A binder for this site on a bacterial DUF4258 domain-containing protein faces a mixed chemical problem. Arginines, lysines and histidines lie beside aromatic and aliphatic side chains, across helices, strands and loops, so the binder has to cover nonpolar surface while leaving polar groups with suitable partners. All structures and binding outcomes here are predictions from computed models of the complex, not measurements.

Target sequence: MHSHRFDRPIRITAHARNRMIERGIDEILLQDLIETGEVRHKDDRRLWIAKCYPQRNDNLVCAAAALESALVIKTLMHHFSWEKKP

Starting minibinder, 91 residues: MSKKEKEELKKEVKRLLRKLQKLFDEYLELKKKGKADKKKLEEILEQFEALWTLAAENGVMEEFQNEMMDFEFDVAEDLDEVEEEEEEEEQ

The binder meets the site with helices 2 and 3. Helix 2 runs from target H15, R19 and R23 to the loop around target H78. Helix 3 crosses the target's strands, placing F73 near target A64 and acidic side chains near target R11, K42, R45, R46 and K74.

Each mutant is made from, and compared with, the best design so far, called the parent sequence. Residues belong to the binder unless marked as the target's.

## Mutant 1: E46L+E49Y+D74I+D80T

With E46L+E49Y+D74I+D80T in place, the target is predicted to be engaged far less well than by the parent sequence. On helix 2, position 49 trades salt bridges to target R19 and R23 for hydrogen bonds to target H15 and T75, while position 46 has no lasting contact in either form. On helix 3, I74 gives up the bridge to target R46, and T80 those to target R11 and K74. Removing so much charge pairing is a plausible cause, although no single replacement can be blamed.

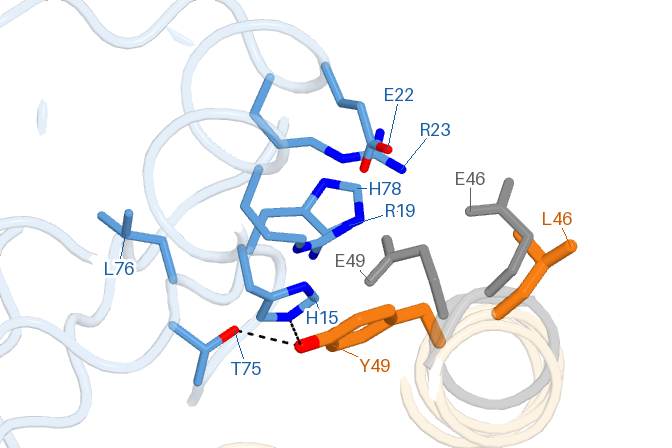
E49Y and E46L are shown with target H15, R19, R23 and T75, with old side chains gray, new ones orange and target residues blue. Throughout, dashed lines are the polar contacts of just the one model drawn; the discussion ignores those that don't recur across predictions.

## Mutant 2: E72D

For E72D, predicted affinity is diminished versus the parent sequence. E72, on helix 3, lies against target T75 and hydrogen-bonds to it, whereas D72 touches target M77 instead. Aspartate keeps the charge but is one methylene shorter, which suggests that reach matters here.

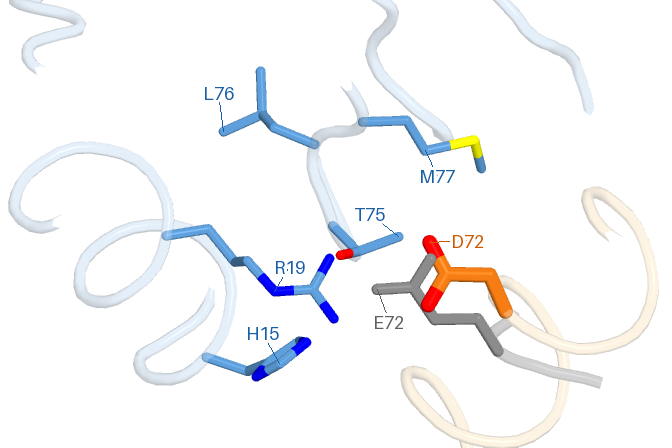
E72D is shown with target H15, R19, T75 and M77.

## Mutant 3: A76E+L79S

When binding is examined for A76E+L79S, the computed result is a large loss. On helix 3, A76 rests against target K74 and L79 grazes target H15, but neither new residue keeps a steady contact. The binder also shifts, losing the hydrogen bond from W52 to the backbone of target H78. Glutamate may be too large for alanine's place, even beside a lysine, although L79S could also contribute.

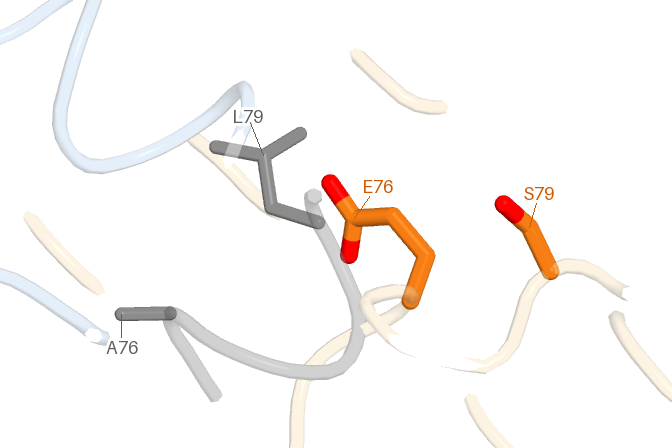
A76E and L79S are shown with the old binder laid onto the new pose.

## Mutant 4: W52Y+N66L+E77H+E83K

Following W52Y+N66L+E77H+E83K, the modelled complex is less stable. Y52, on helix 2, keeps the hydrogen bond to the backbone of target H78 but leaves target M77 and F80. On helix 3, L66 loses the hydrogen bond to target E83, and H77 exchanges salt bridges to target R45 and K74 for a hydrogen bond to that lysine. Binder position 83 only brushes target A14 either way. The weakened polar pairing may be responsible, but the effects are entangled.

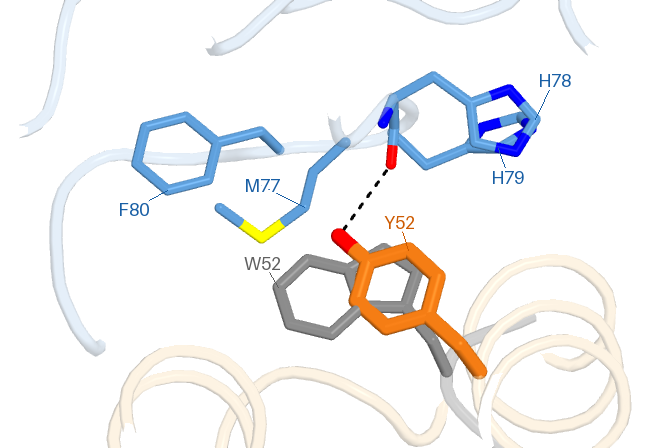
W52Y is shown with target M77, H78, H79 and F80.

## Mutant 5: E46Q+D80Q

With E46Q+D80Q in place, the target is expected to be held less well than by the parent sequence. Position 46 still has no regular partner. Q80 stays against target T13 and hydrogen-bonds to target K74, but a neutral amide cannot retain the salt bridges to target R11 and K74. The charge at position 80 is therefore the likelier loss.

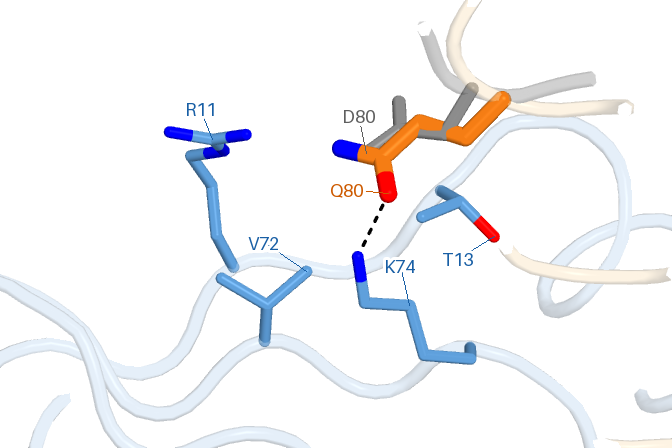
D80Q is shown with target R11, T13, V72 and K74.

## Mutant 6: Q65Y+D70Q

For Q65Y+D70Q, both on helix 3, computed affinity falls below that of the parent sequence. Q65 touches target F80 and hydrogen-bonds to the backbone of target S81; Y65 lies along target S81, W82 and E83 without that bond. Q70 loses the salt bridge to target K42 and only skims the surface. Either lost polar contact could account for the decline.

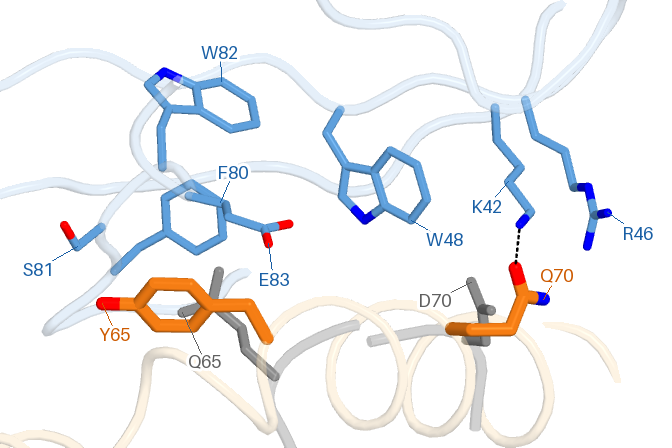
Q65Y and D70Q are shown with target K42, W48, F80, S81 and W82.

## Mutant 7: W52Y

Binding is examined for W52Y alone, and the prediction is approximate parity with the parent sequence. Tyrosine preserves the contact with target M77 and the hydrogen bond to the backbone of target H78, while leaving target F80. Both side chains are aromatic hydrogen-bond donors, which may let one stand in for the other. This also points to the other replacements as the source of the loss in mutant 4. The parent sequence keeps W52.

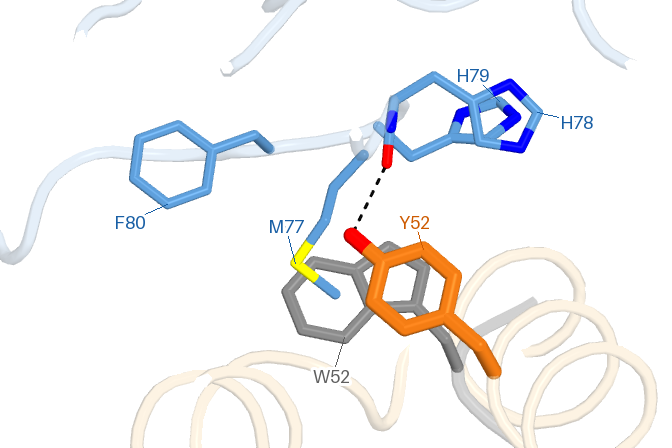
W52Y is shown beside target M77, H78, H79 and F80.

## Mutant 8: L45Q+T53S+D70T+F73L

Following L45Q+T53S+D70T+F73L, the complex is predicted to be much less stable. On helix 2, Q45 hydrogen-bonds to target H15 but loses the backbone hydrogen bond to target R19, and S53 loses a faint contact with target H78. T70 touches target K42 without a salt bridge. L73 still meets target R46, A64 and K74 but no longer target A65 and A66. Poorer filling of the phenylalanine's space is one possible cause.

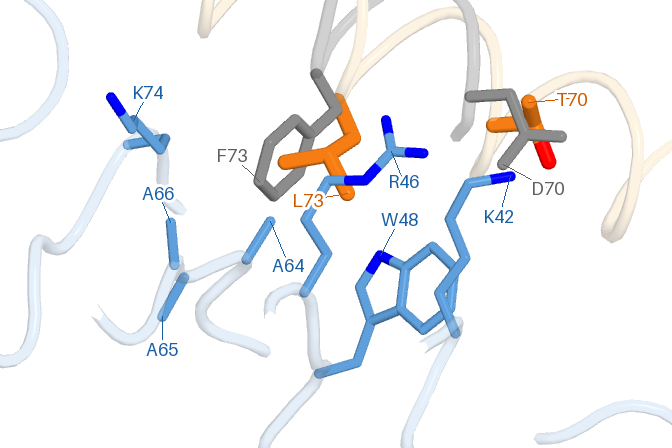
F73L and D70T are shown with target K42, R46, A64, A65, A66 and K74.

## Mutant 9: D70H

With D70H in place, the target is predicted to be engaged better than by the parent sequence. Histidine replaces the salt bridge to target K42 with a hydrogen bond and also settles against target W48. Nearby, D74 picks up a salt bridge to that lysine, though E77 loses its bridge to target K74. The ring probably adds useful packing while the lysine keeps a charged partner. D70H is carried forward.

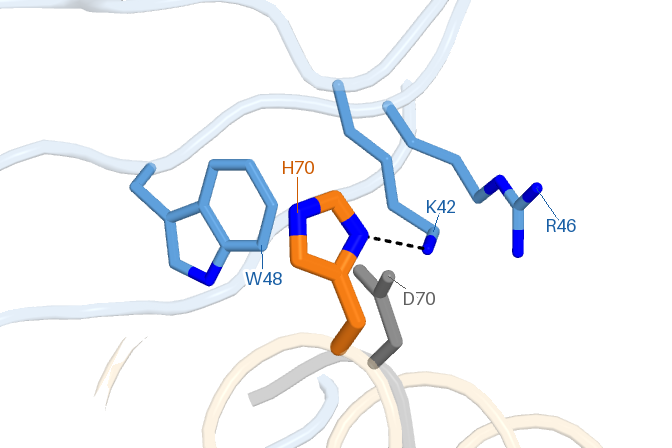
D70H is shown with target K42, R46 and W48.

## Mutant 10: H70W+F73L

For H70W+F73L, predicted affinity is greatly diminished versus the new parent sequence. W70 spreads over target H41, K42, R46, L47 and W48 but lacks histidine's hydrogen bond. L73 loses phenylalanine's contacts with target K42, W48 and A65. Extra bulk at position 70 apparently cannot make up for what the pair gives up.

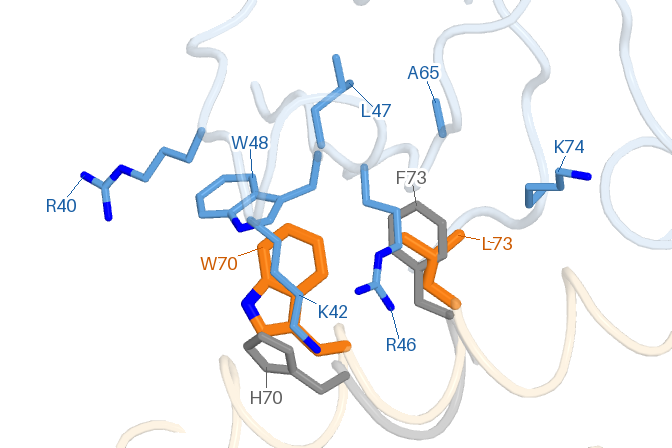
F73L and H70W are shown with target K42, R46, L47, W48 and A65.

## Mutant 11: T53E+E77D

When binding is examined for T53E+E77D, the computed result is a gain. T53 scarcely reaches target H78, whereas E53 hydrogen-bonds to it, taking over from E49, and forms a salt bridge with target R23. Position 77 shifts its bridges from target R45 and R46 to target R46 and K74. The new charge pair on helix 2 is an appealing explanation, but neither replacement is tested alone. Both join the parent sequence.

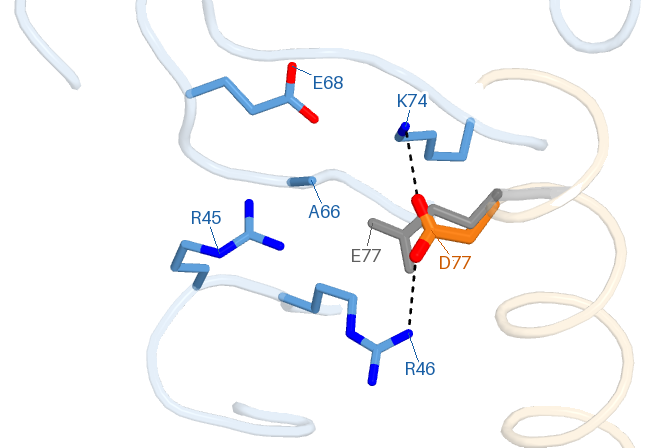
E77D is shown with target R45, R46, E68 and K74.

## Mutant 12: W52M

Following W52M, the modelled complex is far less stable. Methionine keeps neither tryptophan's packing against target M77 and F80 nor its hydrogen bond to the backbone of target H78. Neighbouring E53 also lets go of target R23 and H78. Since tyrosine is tolerated, the position seems to need a rigid ring, a hydrogen-bond donor, or both.

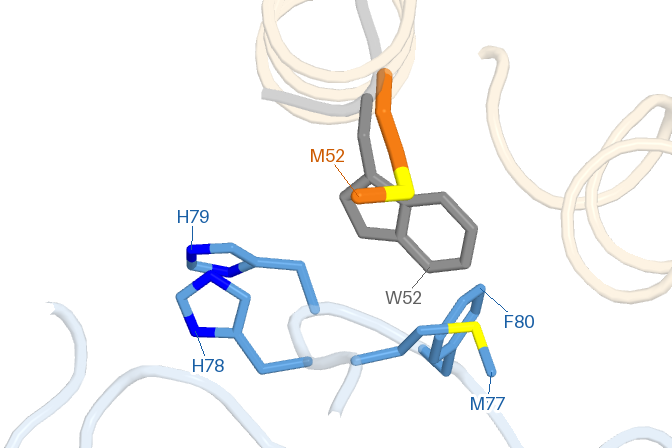
W52M is shown with target M77, H78, H79 and F80.

## Mutant 13: M61L+M69Y

With M61L+M69Y in place on helix 3, predicted engagement is worse than for the parent sequence. Position 61 only grazes target H79 in either form. Y69 keeps methionine's contacts with target W48, M77 and F80 and adds a hydrogen bond to the backbone of target S81. However, Q65 loses its hold on target F80 and S81, and W52 leaves target M77. The ring may crowd its neighbours, but the contacts do not settle the cause.

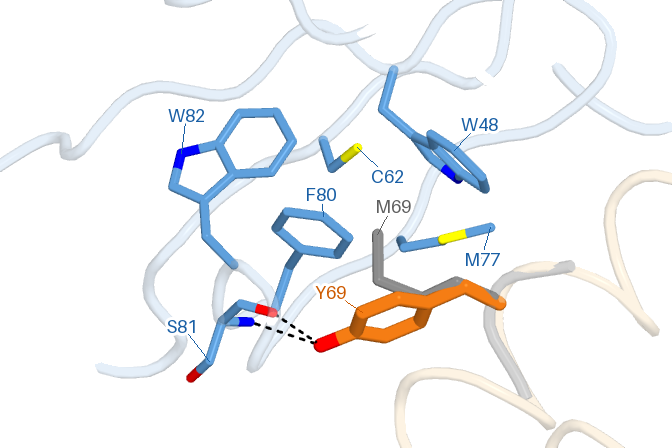
M69Y is shown with target W48, M77, F80 and S81.

## Mutant 14: E53V+A56V+F73M+E83K

For E53V+A56V+F73M+E83K, expected affinity drops far below that of the parent sequence. V53 abandons target R23 and H78, and M73 loses target A65 and K74. V56, on helix 2, touches target H79 as alanine does, while binder K83 loses a marginal contact with target A14. Positions 53 and 73 are the likeliest sources of the loss.

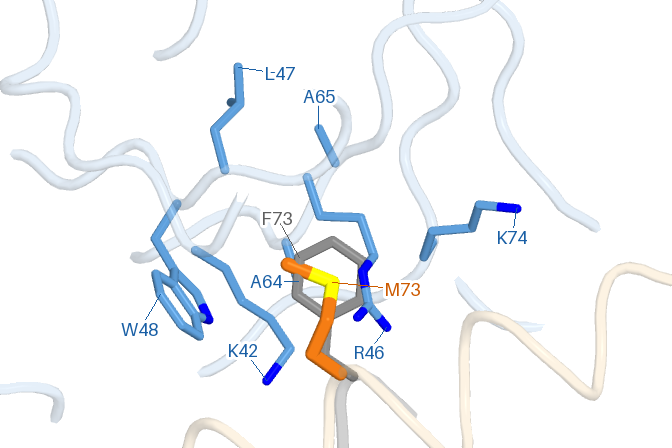
F73M is shown with target K42, R46, W48, A64, A65 and K74.

## Mutant 15: M69Q

Binding is examined for M69Q, and the modelled result is roughly level with the parent sequence. Glutamine stays against target M77 and F80, leaves target W48 and hydrogen-bonds to the backbone of target S81. Q65 moves its own bond from there to the backbone of target H79. Gains and losses appear to cancel, and M69 stays.

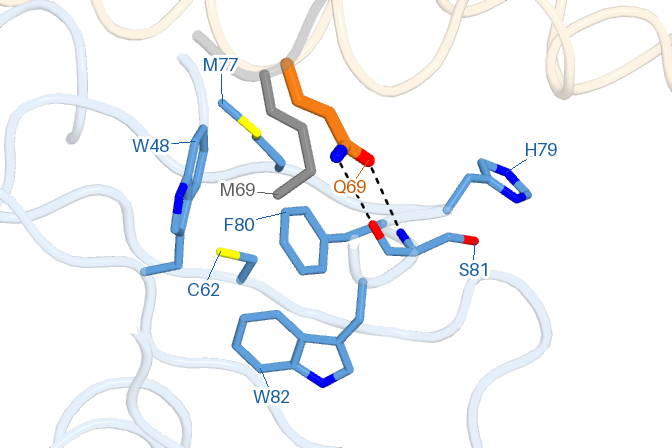
M69Q is shown with target W48, M77, H79, F80 and S81.

## Mutant 16: E49N+W52Y+A56I+M69Q

Following E49N+W52Y+A56I+M69Q, the complex is predicted to be more stable. N49 gives up salt bridges to target R19 and R23, yet still lies against the former and hydrogen-bonds to the latter, and it removes a negative charge near target E22. Y52 keeps the bond to the backbone of target H78, and I56 presents a larger side chain to target H79. Q69 touches target W48, M77 and F80 and bonds to the backbone of target S81. Elsewhere, E62 gains a salt bridge to target K84.

Because W52Y and M69Q each change little alone, relief of repulsion at 49 or fuller packing at 56 may explain the gain, though a joint effect is also possible. All four replacements are carried forward.

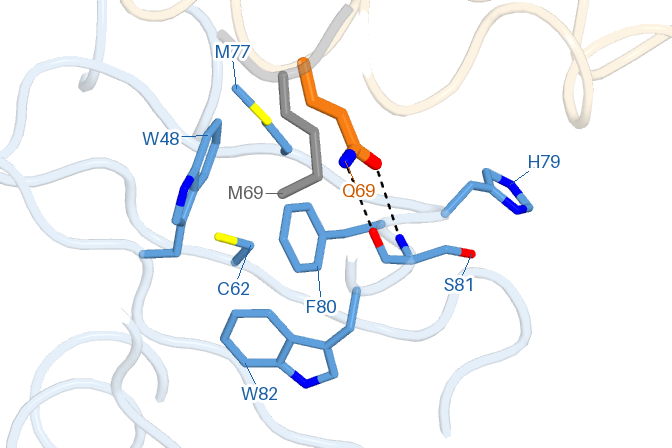
M69Q is shown among target W48, M77, H79, F80 and S81.

## Mutant 17: N66F

With N66F in place, the target is predicted to be engaged about as well as by the parent sequence. N66 touches target E83, and phenylalanine extends the contact to target S81 and W82. Meanwhile E62 loses its bridge to target K84, which may offset the added packing. The replacement is not kept.

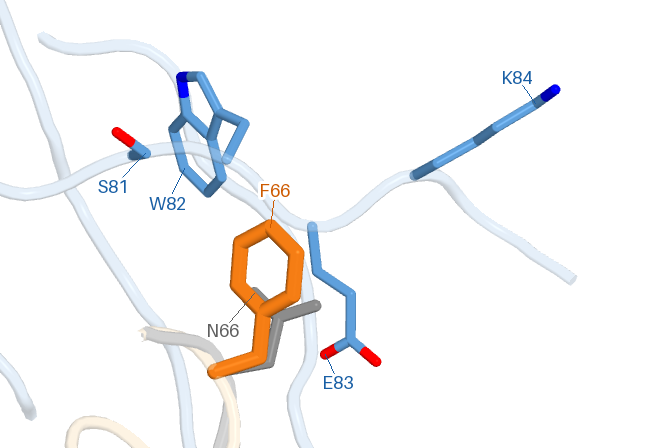
N66F is shown with target S81, W82, E83 and K84.

## What the predictions favor

The best design is mutant 16, which is predicted to bind far better than the starting minibinder and has a confidently modelled interface. Relative to the start, it carries E49N+W52Y+T53E+A56I+M69Q+D70H+E77D.

Final sequence: MSKKEKEELKKEVKRLLRKLQKLFDEYLELKKKGKADKKKLEEILEQFNALYELAIENGVMEEFQNEMQHFEFDVADDLDEVEEEEEEEEQ

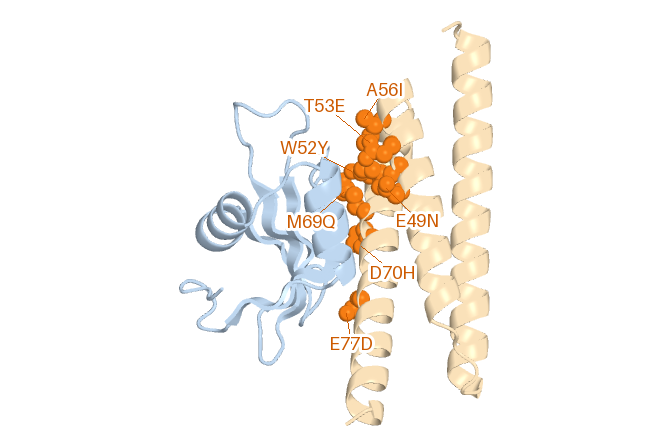
The final complex is shown with the target pale blue, the binder pale orange and the side chains that differ from the start as orange spheres.

On helix 2, the predictions favor an aromatic hydrogen-bond donor at position 52, either tryptophan or tyrosine, facing the backbone of target H78. They also favor glutamate at 53 and asparagine at 49 near target R23, and isoleucine at 56 against target H79, although these are supported only in combinations.

In the middle of helix 3, they favor histidine at 70 against target K42 and W48, and glutamate at 72, long enough to reach target T75. Single replacements support both. Phenylalanine at 73 appears to anchor the binder on the target's strands: every mutant lacking it fares far worse, though each has other changes. Methionine or glutamine suits 69, and glutamine at 65 supplies a hydrogen bond to the target's loop backbone. Farther along, the favored design keeps acids at 74, 77, 80 and 84, opposite target R11, K42, R45, R46 and K74.

The predictions argue against stripping charge from that acidic stretch, placing methionine at 52 or shortening 72. More tentatively, they disfavor glutamate at 76, tyrosine at 65 or 69 and tryptophan at 70: on this surface, a side chain that touches more of the target does not necessarily improve predicted binding.